Reading an antibody interface with a PadR family regulator

The target is a PadR family transcriptional regulator from Bacillota, or possibly one domain of it. The site is largely helical, with neighbouring strands and loops.

Target sequence: MSTSQMLKGILEGCLLAIISEGEIYGYEMSEKLAKYGFTMASEGSIYPLLIRMQKEGLITSVMKESPSGPKRKYYTLTEKGEEVT

The starting binder is an antibody Fv: VH: QVQLQQSGPRLVRPSQTLSLTCAISGDSISSRWVAWSWIRQSPSRGLEWLGRTDVGYSGRNDYAVSVKSRITVNPDTSRNQFTLQLNSVTPEDTALYYCARIGWGDIEDGLEFLDYWGQGTLVTVSS VL: QSALTQPASVSGSPGQSITISCTGTSSDDDDDLLVNWYQQHPDKAPKVLLYETSKRPSGVSSRFSGSKSGNTASLTISGLQAEDQADYHCSSFDLFGQLVFGGGTKLTVL

Numbering runs sequentially along each chain. Binder residues are marked VH or VL, and unmarked residues belong to the target. Every structure here is modelled, and every verdict on binding comes from a prediction, not a measurement. Each variant is ranked against the reference, the best design so far, which is initially the starting Fv.

What happens when VH D106A and VH E108I remove acidic side chains from CDR-H3? The pair is predicted to be harmful, and the variant cannot be placed reliably. In the reference, VH Asp106 only grazes the target, while VH Glu108 makes a backbone hydrogen bond with Lys71 and a salt bridge with Arg72. Losing that bridge is a plausible cost, but neither change is isolated.

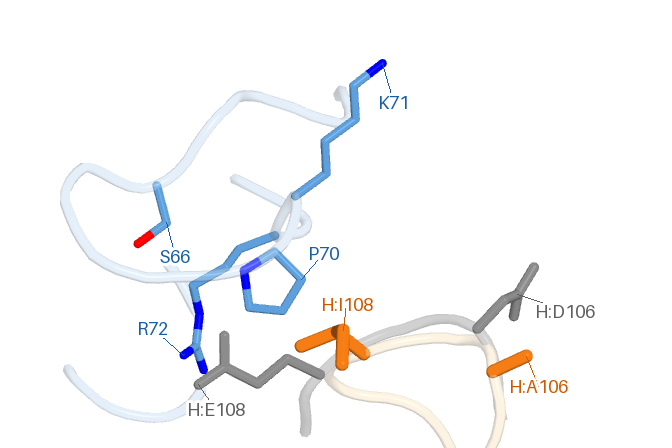
VH E108I and VH D106A near Ser66, Pro70, Lys71 and Arg72, with old side chains gray, new ones orange and target residues blue. The close-ups each come from a single predicted structure, whose polar contacts are dashed; the text goes by what most predictions agree on, which may be fewer bonds.

How does VH I107E fare alongside VL D32G? This combination is predicted to be harmful, with no dependable model of the complex. VH Ile107 ordinarily lies against Met63 and Lys73, and VL Asp32 pairs with Lys8 and touches Arg52. Charging a hydrophobic contact or removing a side chain could each be responsible.

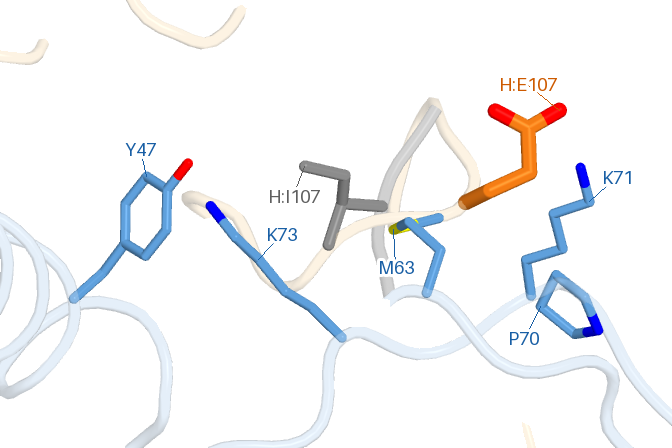
VH I107E with Tyr47, Met63, Pro70, Lys71 and Lys73.

What if VL D32N alone neutralizes that CDR-L1 aspartate? The change is predicted to be harmless, though no improvement, so the reference stays. The salt bridge to Lys8 disappears, and asparagine merely brushes Pro48, Ile51 and Arg52. This charge pair appears dispensable, as exposed salt bridges often are.

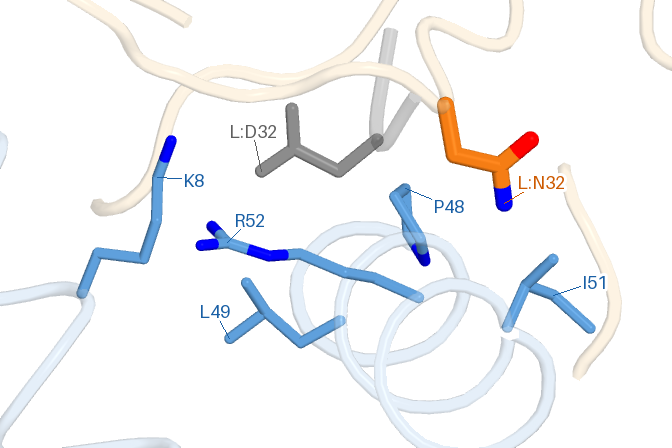
VL D32N among Lys8, Pro48, Ile51 and Arg52.

And a hydrophobic residue there, VL D32V? It too is predicted to be harmless, and is not kept. Valine gives up the Lys8 bridge but rests against Pro48 and Arg52, while VL Asp28 gains contact with Gln5. Nonpolar contact seems to serve about as well as charge here.

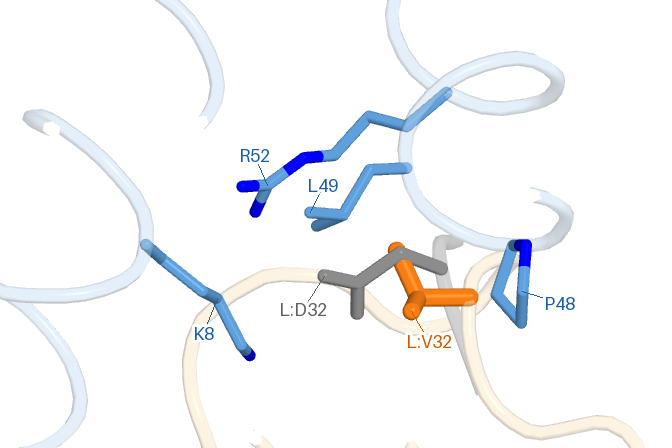
VL D32V beside Lys8, Pro48, Leu49 and Arg52.

What does VL F96L do in CDR-L3? Replacing the ring is predicted to be harmless, leaving the reference unchanged. Phenylalanine sits against Leu7 and Met40, which the smaller leucine scarcely reaches. Close contact with this hydrophobic patch apparently adds little.

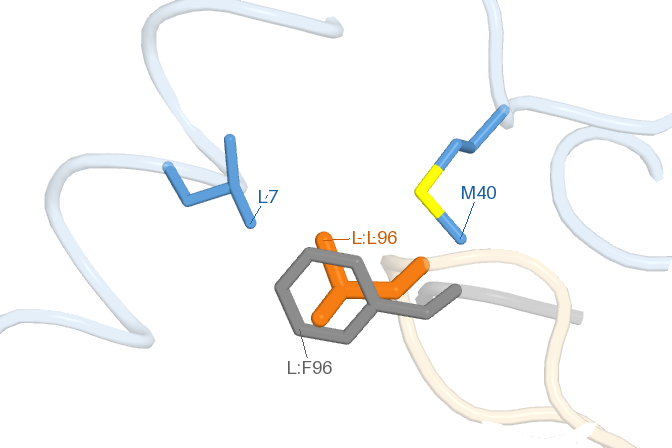
VL F96L facing Leu7 and Met40.

How about VL D30Q together with VL G97A? They are predicted to be harmless, and neither is adopted. VL Gln30 replaces the salt bridge to Arg52 with a hydrogen bond, which may be a fair exchange. VL Gly97 skims Ser42 and Ser45, and alanine skims only Ser45. Elsewhere, VH Leu111 settles against Tyr47.

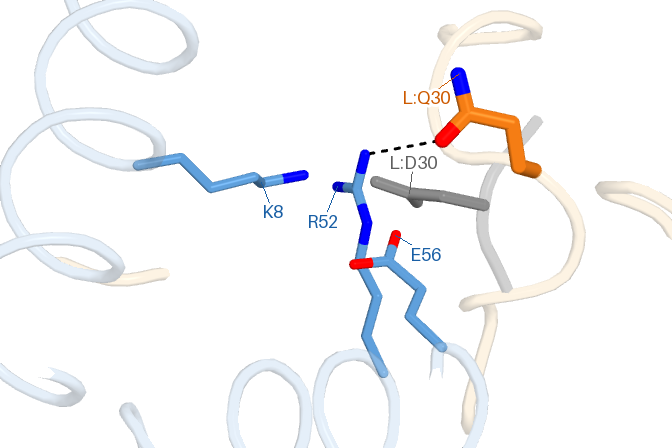
VL D30Q with Lys8, Arg52 and Glu56.

What follows from VL E52W with VL D94L? These changes are predicted to be harmful, and the binding arrangement becomes uncertain. VL Glu52, in CDR-L2, normally touches Tyr47 and hydrogen bonds to it, whereas VL Asp94 hardly meets Ser45. A bulky tryptophan may disrupt the Tyr47 contact, although the leucine could also contribute.

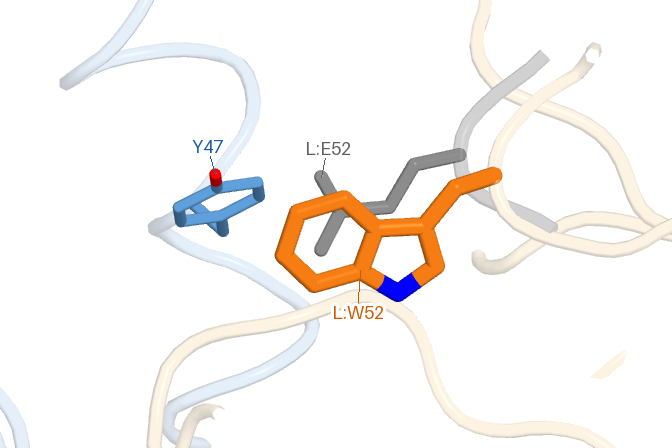
VL E52W next to Tyr47.

What comes of VH L111Y in CDR-H3? The change is predicted to be helpful, and this variant becomes the reference. Leucine makes only glancing contact with Gly44 and Tyr47, but tyrosine lies against Tyr47 and Pro48. Aromatic rings associate well with both tyrosine and proline, so the longer, flatter side chain probably suits this helix face.

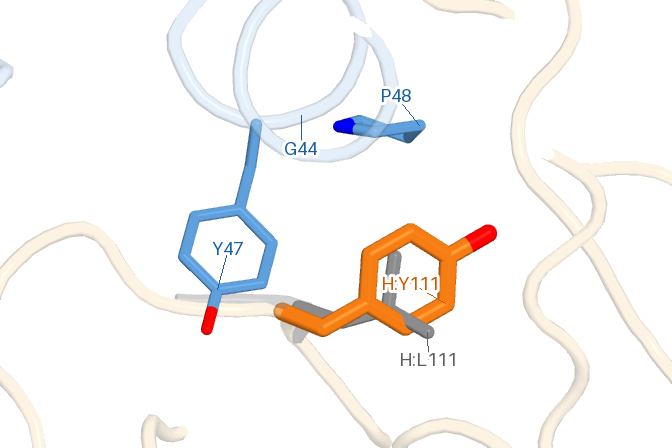
VH L111Y with Gly44, Tyr47 and Pro48.

How does the same loop respond to VH D109T? Threonine is predicted to be very harmful, and no trustworthy pose emerges. The aspartate contacts Gly26, Tyr27 and Glu43 and hydrogen bonds to the Tyr27 backbone, despite sharing the negative charge of Glu43. Perhaps a short, branched side chain loses that bond and offers nothing in return, though no reliable structure confirms this.

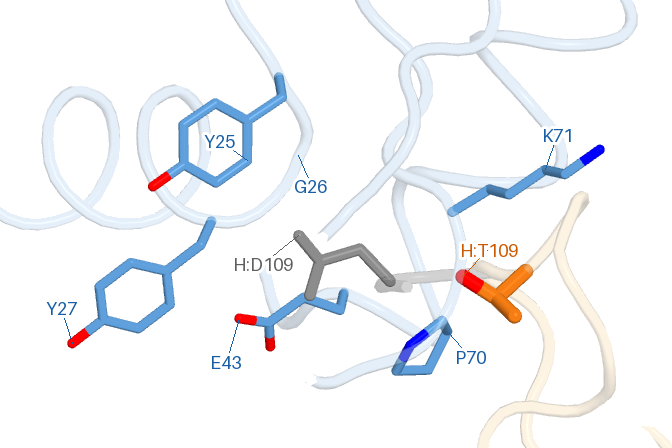
VH D109T, laid onto the earlier design's pose, near Tyr25, Gly26, Tyr27 and Glu43.

What is the effect of VH E112P, also in CDR-H3? Proline is predicted to be helpful and is carried forward. The glutamate has no lasting target contact, whereas proline nestles against Gly44. VH Tyr111 also reaches Gly44 and VH Tyr57 hydrogen bonds to Glu43, although VH Trp33 leaves Gly69 and Pro70. A compact, rigid residue may shape the loop while removing negative charge near Glu43.

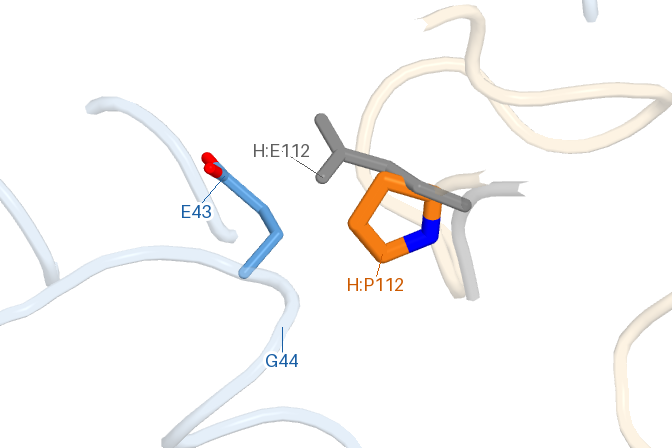
VH E112P beside Glu43 and Gly44.

Where does VH D106W lead? This change is predicted to be harmful. The aspartate lightly touches Pro70 and Lys71, while the tryptophan makes a backbone hydrogen bond with Glu43. VH Trp33 gains contact with Arg72 and VH Pro112 with Glu43, but VH Tyr57 loses Glu43 and VH Ile107 loses Met63. The rearrangement seems to cost more than it returns.

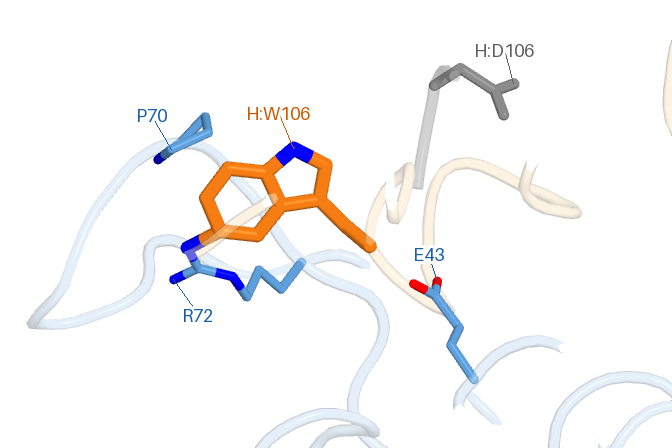
VH D106W near Glu43, Pro70 and Arg72, with the old binder laid onto the new pose.

What if VH W33V in CDR-H1 accompanies VL E52L? Together they are predicted to be very harmful. VH position 33 stays marginal, with valine just reaching Arg72. VL Leu52 still touches Tyr47 but cannot hydrogen bond to it, and both VH Tyr57 and VH Asp109 lose contact with Glu43. These losses may explain the drop, but cannot say which change matters more.

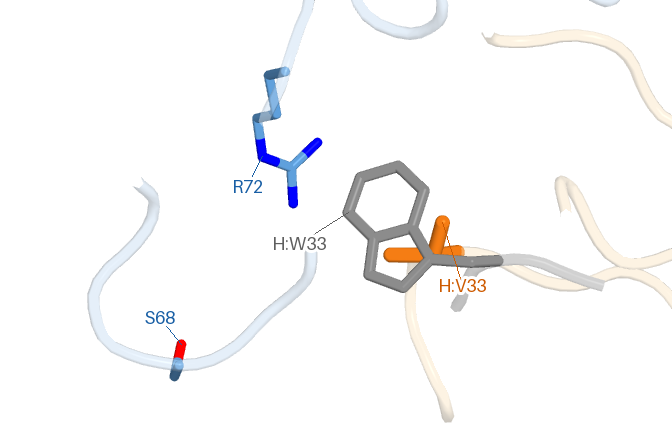
VH W33V with Ser68 and Arg72.

How does VL D32V behave in the present reference? Again it is predicted to be harmless, and aspartate stays. The aspartate now bridges to both Lys8 and Arg52, while valine keeps only the packing against Pro48 and Arg52. That strengthens the inference that charge is optional here.

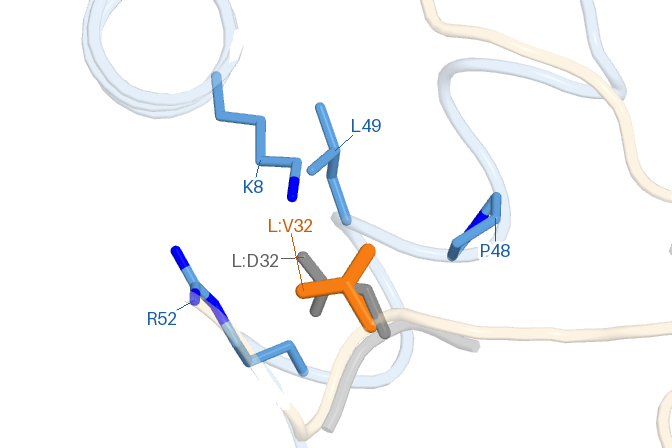
VL D32V amid Lys8, Pro48, Leu49 and Arg52.

What results from VH Y57R in CDR-H2 plus VL F93Y in CDR-L3? The pair is predicted to be helpful, and both enter the reference. VH Tyr57 touches Tyr27 and hydrogen bonds to Glu43, whereas arginine forms a salt bridge with Glu43. VH Arg52 gains a bridge to that glutamate too, and VH Trp33 returns to Gly69 and Pro70. Either ring at VL position 93 rests on Gly44. Better charge pairing is a likely explanation, though this trial cannot divide the credit.

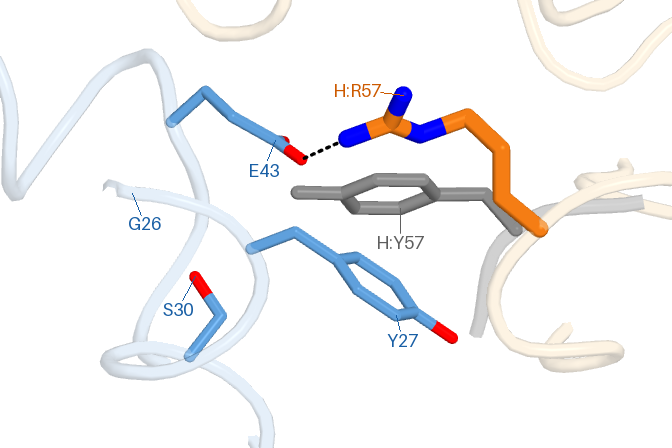
VH Y57R with Gly26, Tyr27, Ser30 and Glu43.

What about exchanging arginines for tyrosines through VH R32Y and VH R60Y? The exchange is predicted to be harmless and is not retained. VH Arg32 sits near the similarly charged Arg72, while its replacement leans on Ser68. Neither residue at VH position 60 engages the target steadily. The contacts do not explain why relieving an apparent repulsion brings no gain.

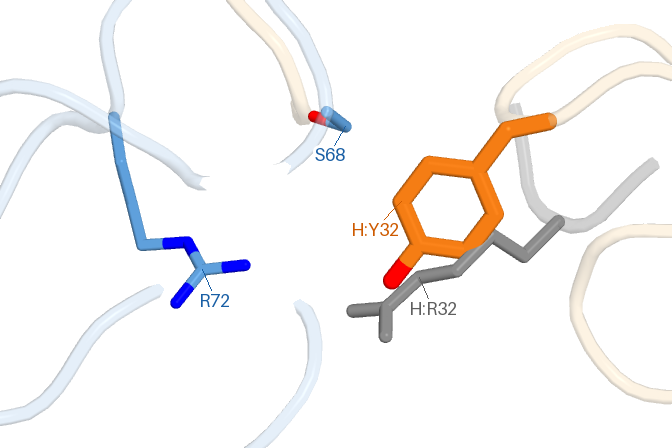
VH R32Y near Ser68 and Arg72.

What happens when VH W33T removes one tryptophan and VH D109W introduces another? The combination is predicted to be helpful and becomes the reference. VH Thr33 keeps contact with Ser68 but gives up Gly69 and Pro70. VH Trp109 forgoes the Tyr27 backbone hydrogen bond and spreads across Gly26, Tyr27, Ser30, Ser42, Glu43 and Ile46. Nearby, VH Trp104 trades packing for a hydrogen bond with Glu43, VH Glu108 bonds to Ser66 and Ser68, VH Arg32 parts from Arg72, and VH Tyr111 leaves Gly44. At VH position 109, a broad, uncharged ring may repay the lost bond as threonine cannot, although neither change is tested alone.

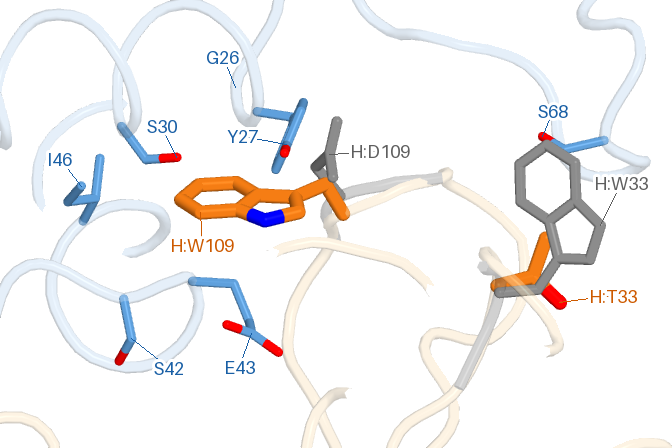
VH D109W and VH W33T with Gly26, Tyr27, Ser30, Ser42, Glu43, Ile46 and Ser68.

How does another aromatic change, VH P112Y, turn out? It is predicted to be harmful, so proline stays. Proline contacts Glu43 and Gly44, but tyrosine retains only Glu43. VH Trp104 loses its hydrogen bond to Glu43 and VH Thr33 leaves Ser68, even as VL Asp28 bridges to Lys8 and VL Leu95 reaches Leu7. Proline's size or backbone constraint probably fits better.

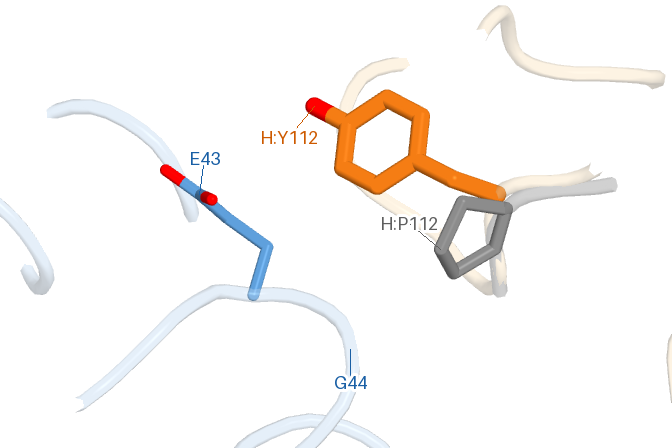
VH P112Y beside Glu43 and Gly44.

The best design overall carries VH W33T, Y57R, D109W, L111Y and E112P, together with VL F93Y. Its predicted binding ranks far above the start's, and its interface is modelled with confidence.

Final sequence: VH: QVQLQQSGPRLVRPSQTLSLTCAISGDSISSRTVAWSWIRQSPSRGLEWLGRTDVGRSGRNDYAVSVKSRITVNPDTSRNQFTLQLNSVTPEDTALYYCARIGWGDIEWGYPFLDYWGQGTLVTVSS VL: QSALTQPASVSGSPGQSITISCTGTSSDDDDDLLVNWYQQHPDKAPKVLLYETSKRPSGVSSRFSGSKSGNTASLTISGLQAEDQADYHCSSYDLFGQLVFGGGTKLTVL

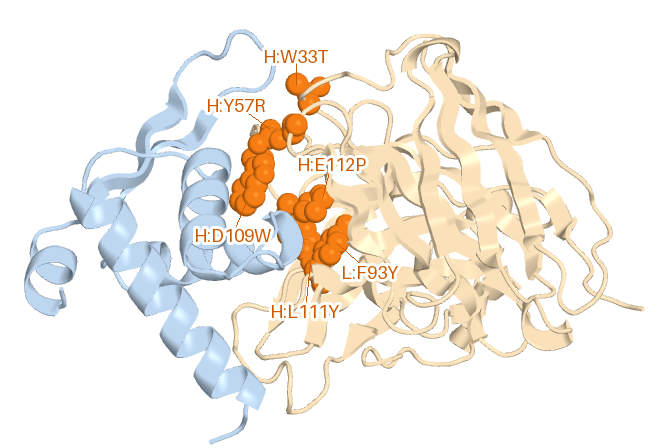
The whole final complex, with the target pale blue, the binder pale orange and side chains that differ from the start as orange spheres.

Against this target, the predictions favor an interface centred on CDR-H3: a broad aromatic at VH 109 spanning Tyr27 to Ile46, tyrosine at VH 111 against Tyr47 and Pro48, and compact proline at VH 112 beside Gly44. They also favor positive charges and hydrogen bond donors around Glu43, supplied in the final model by VH Arg52 and VH Trp104, while VH Arg57 ends up against Tyr27. Hydrophobic VH Ile107 by Lys73, acidic VH Glu108 by Arg72 and hydrogen-bonding VL Glu52 by Tyr47 look worth keeping. The evidence for those three, as for VH Arg57 and VH Trp109, comes from paired changes.

VL positions 30, 32 and 96 tolerate the moderate changes tried. The predictions argue against threonine at VH 109, tryptophan at VH 106 and tyrosine at VH 112, which suggests adding bulk only where the target offers a surface to receive it without disturbing neighbouring contacts.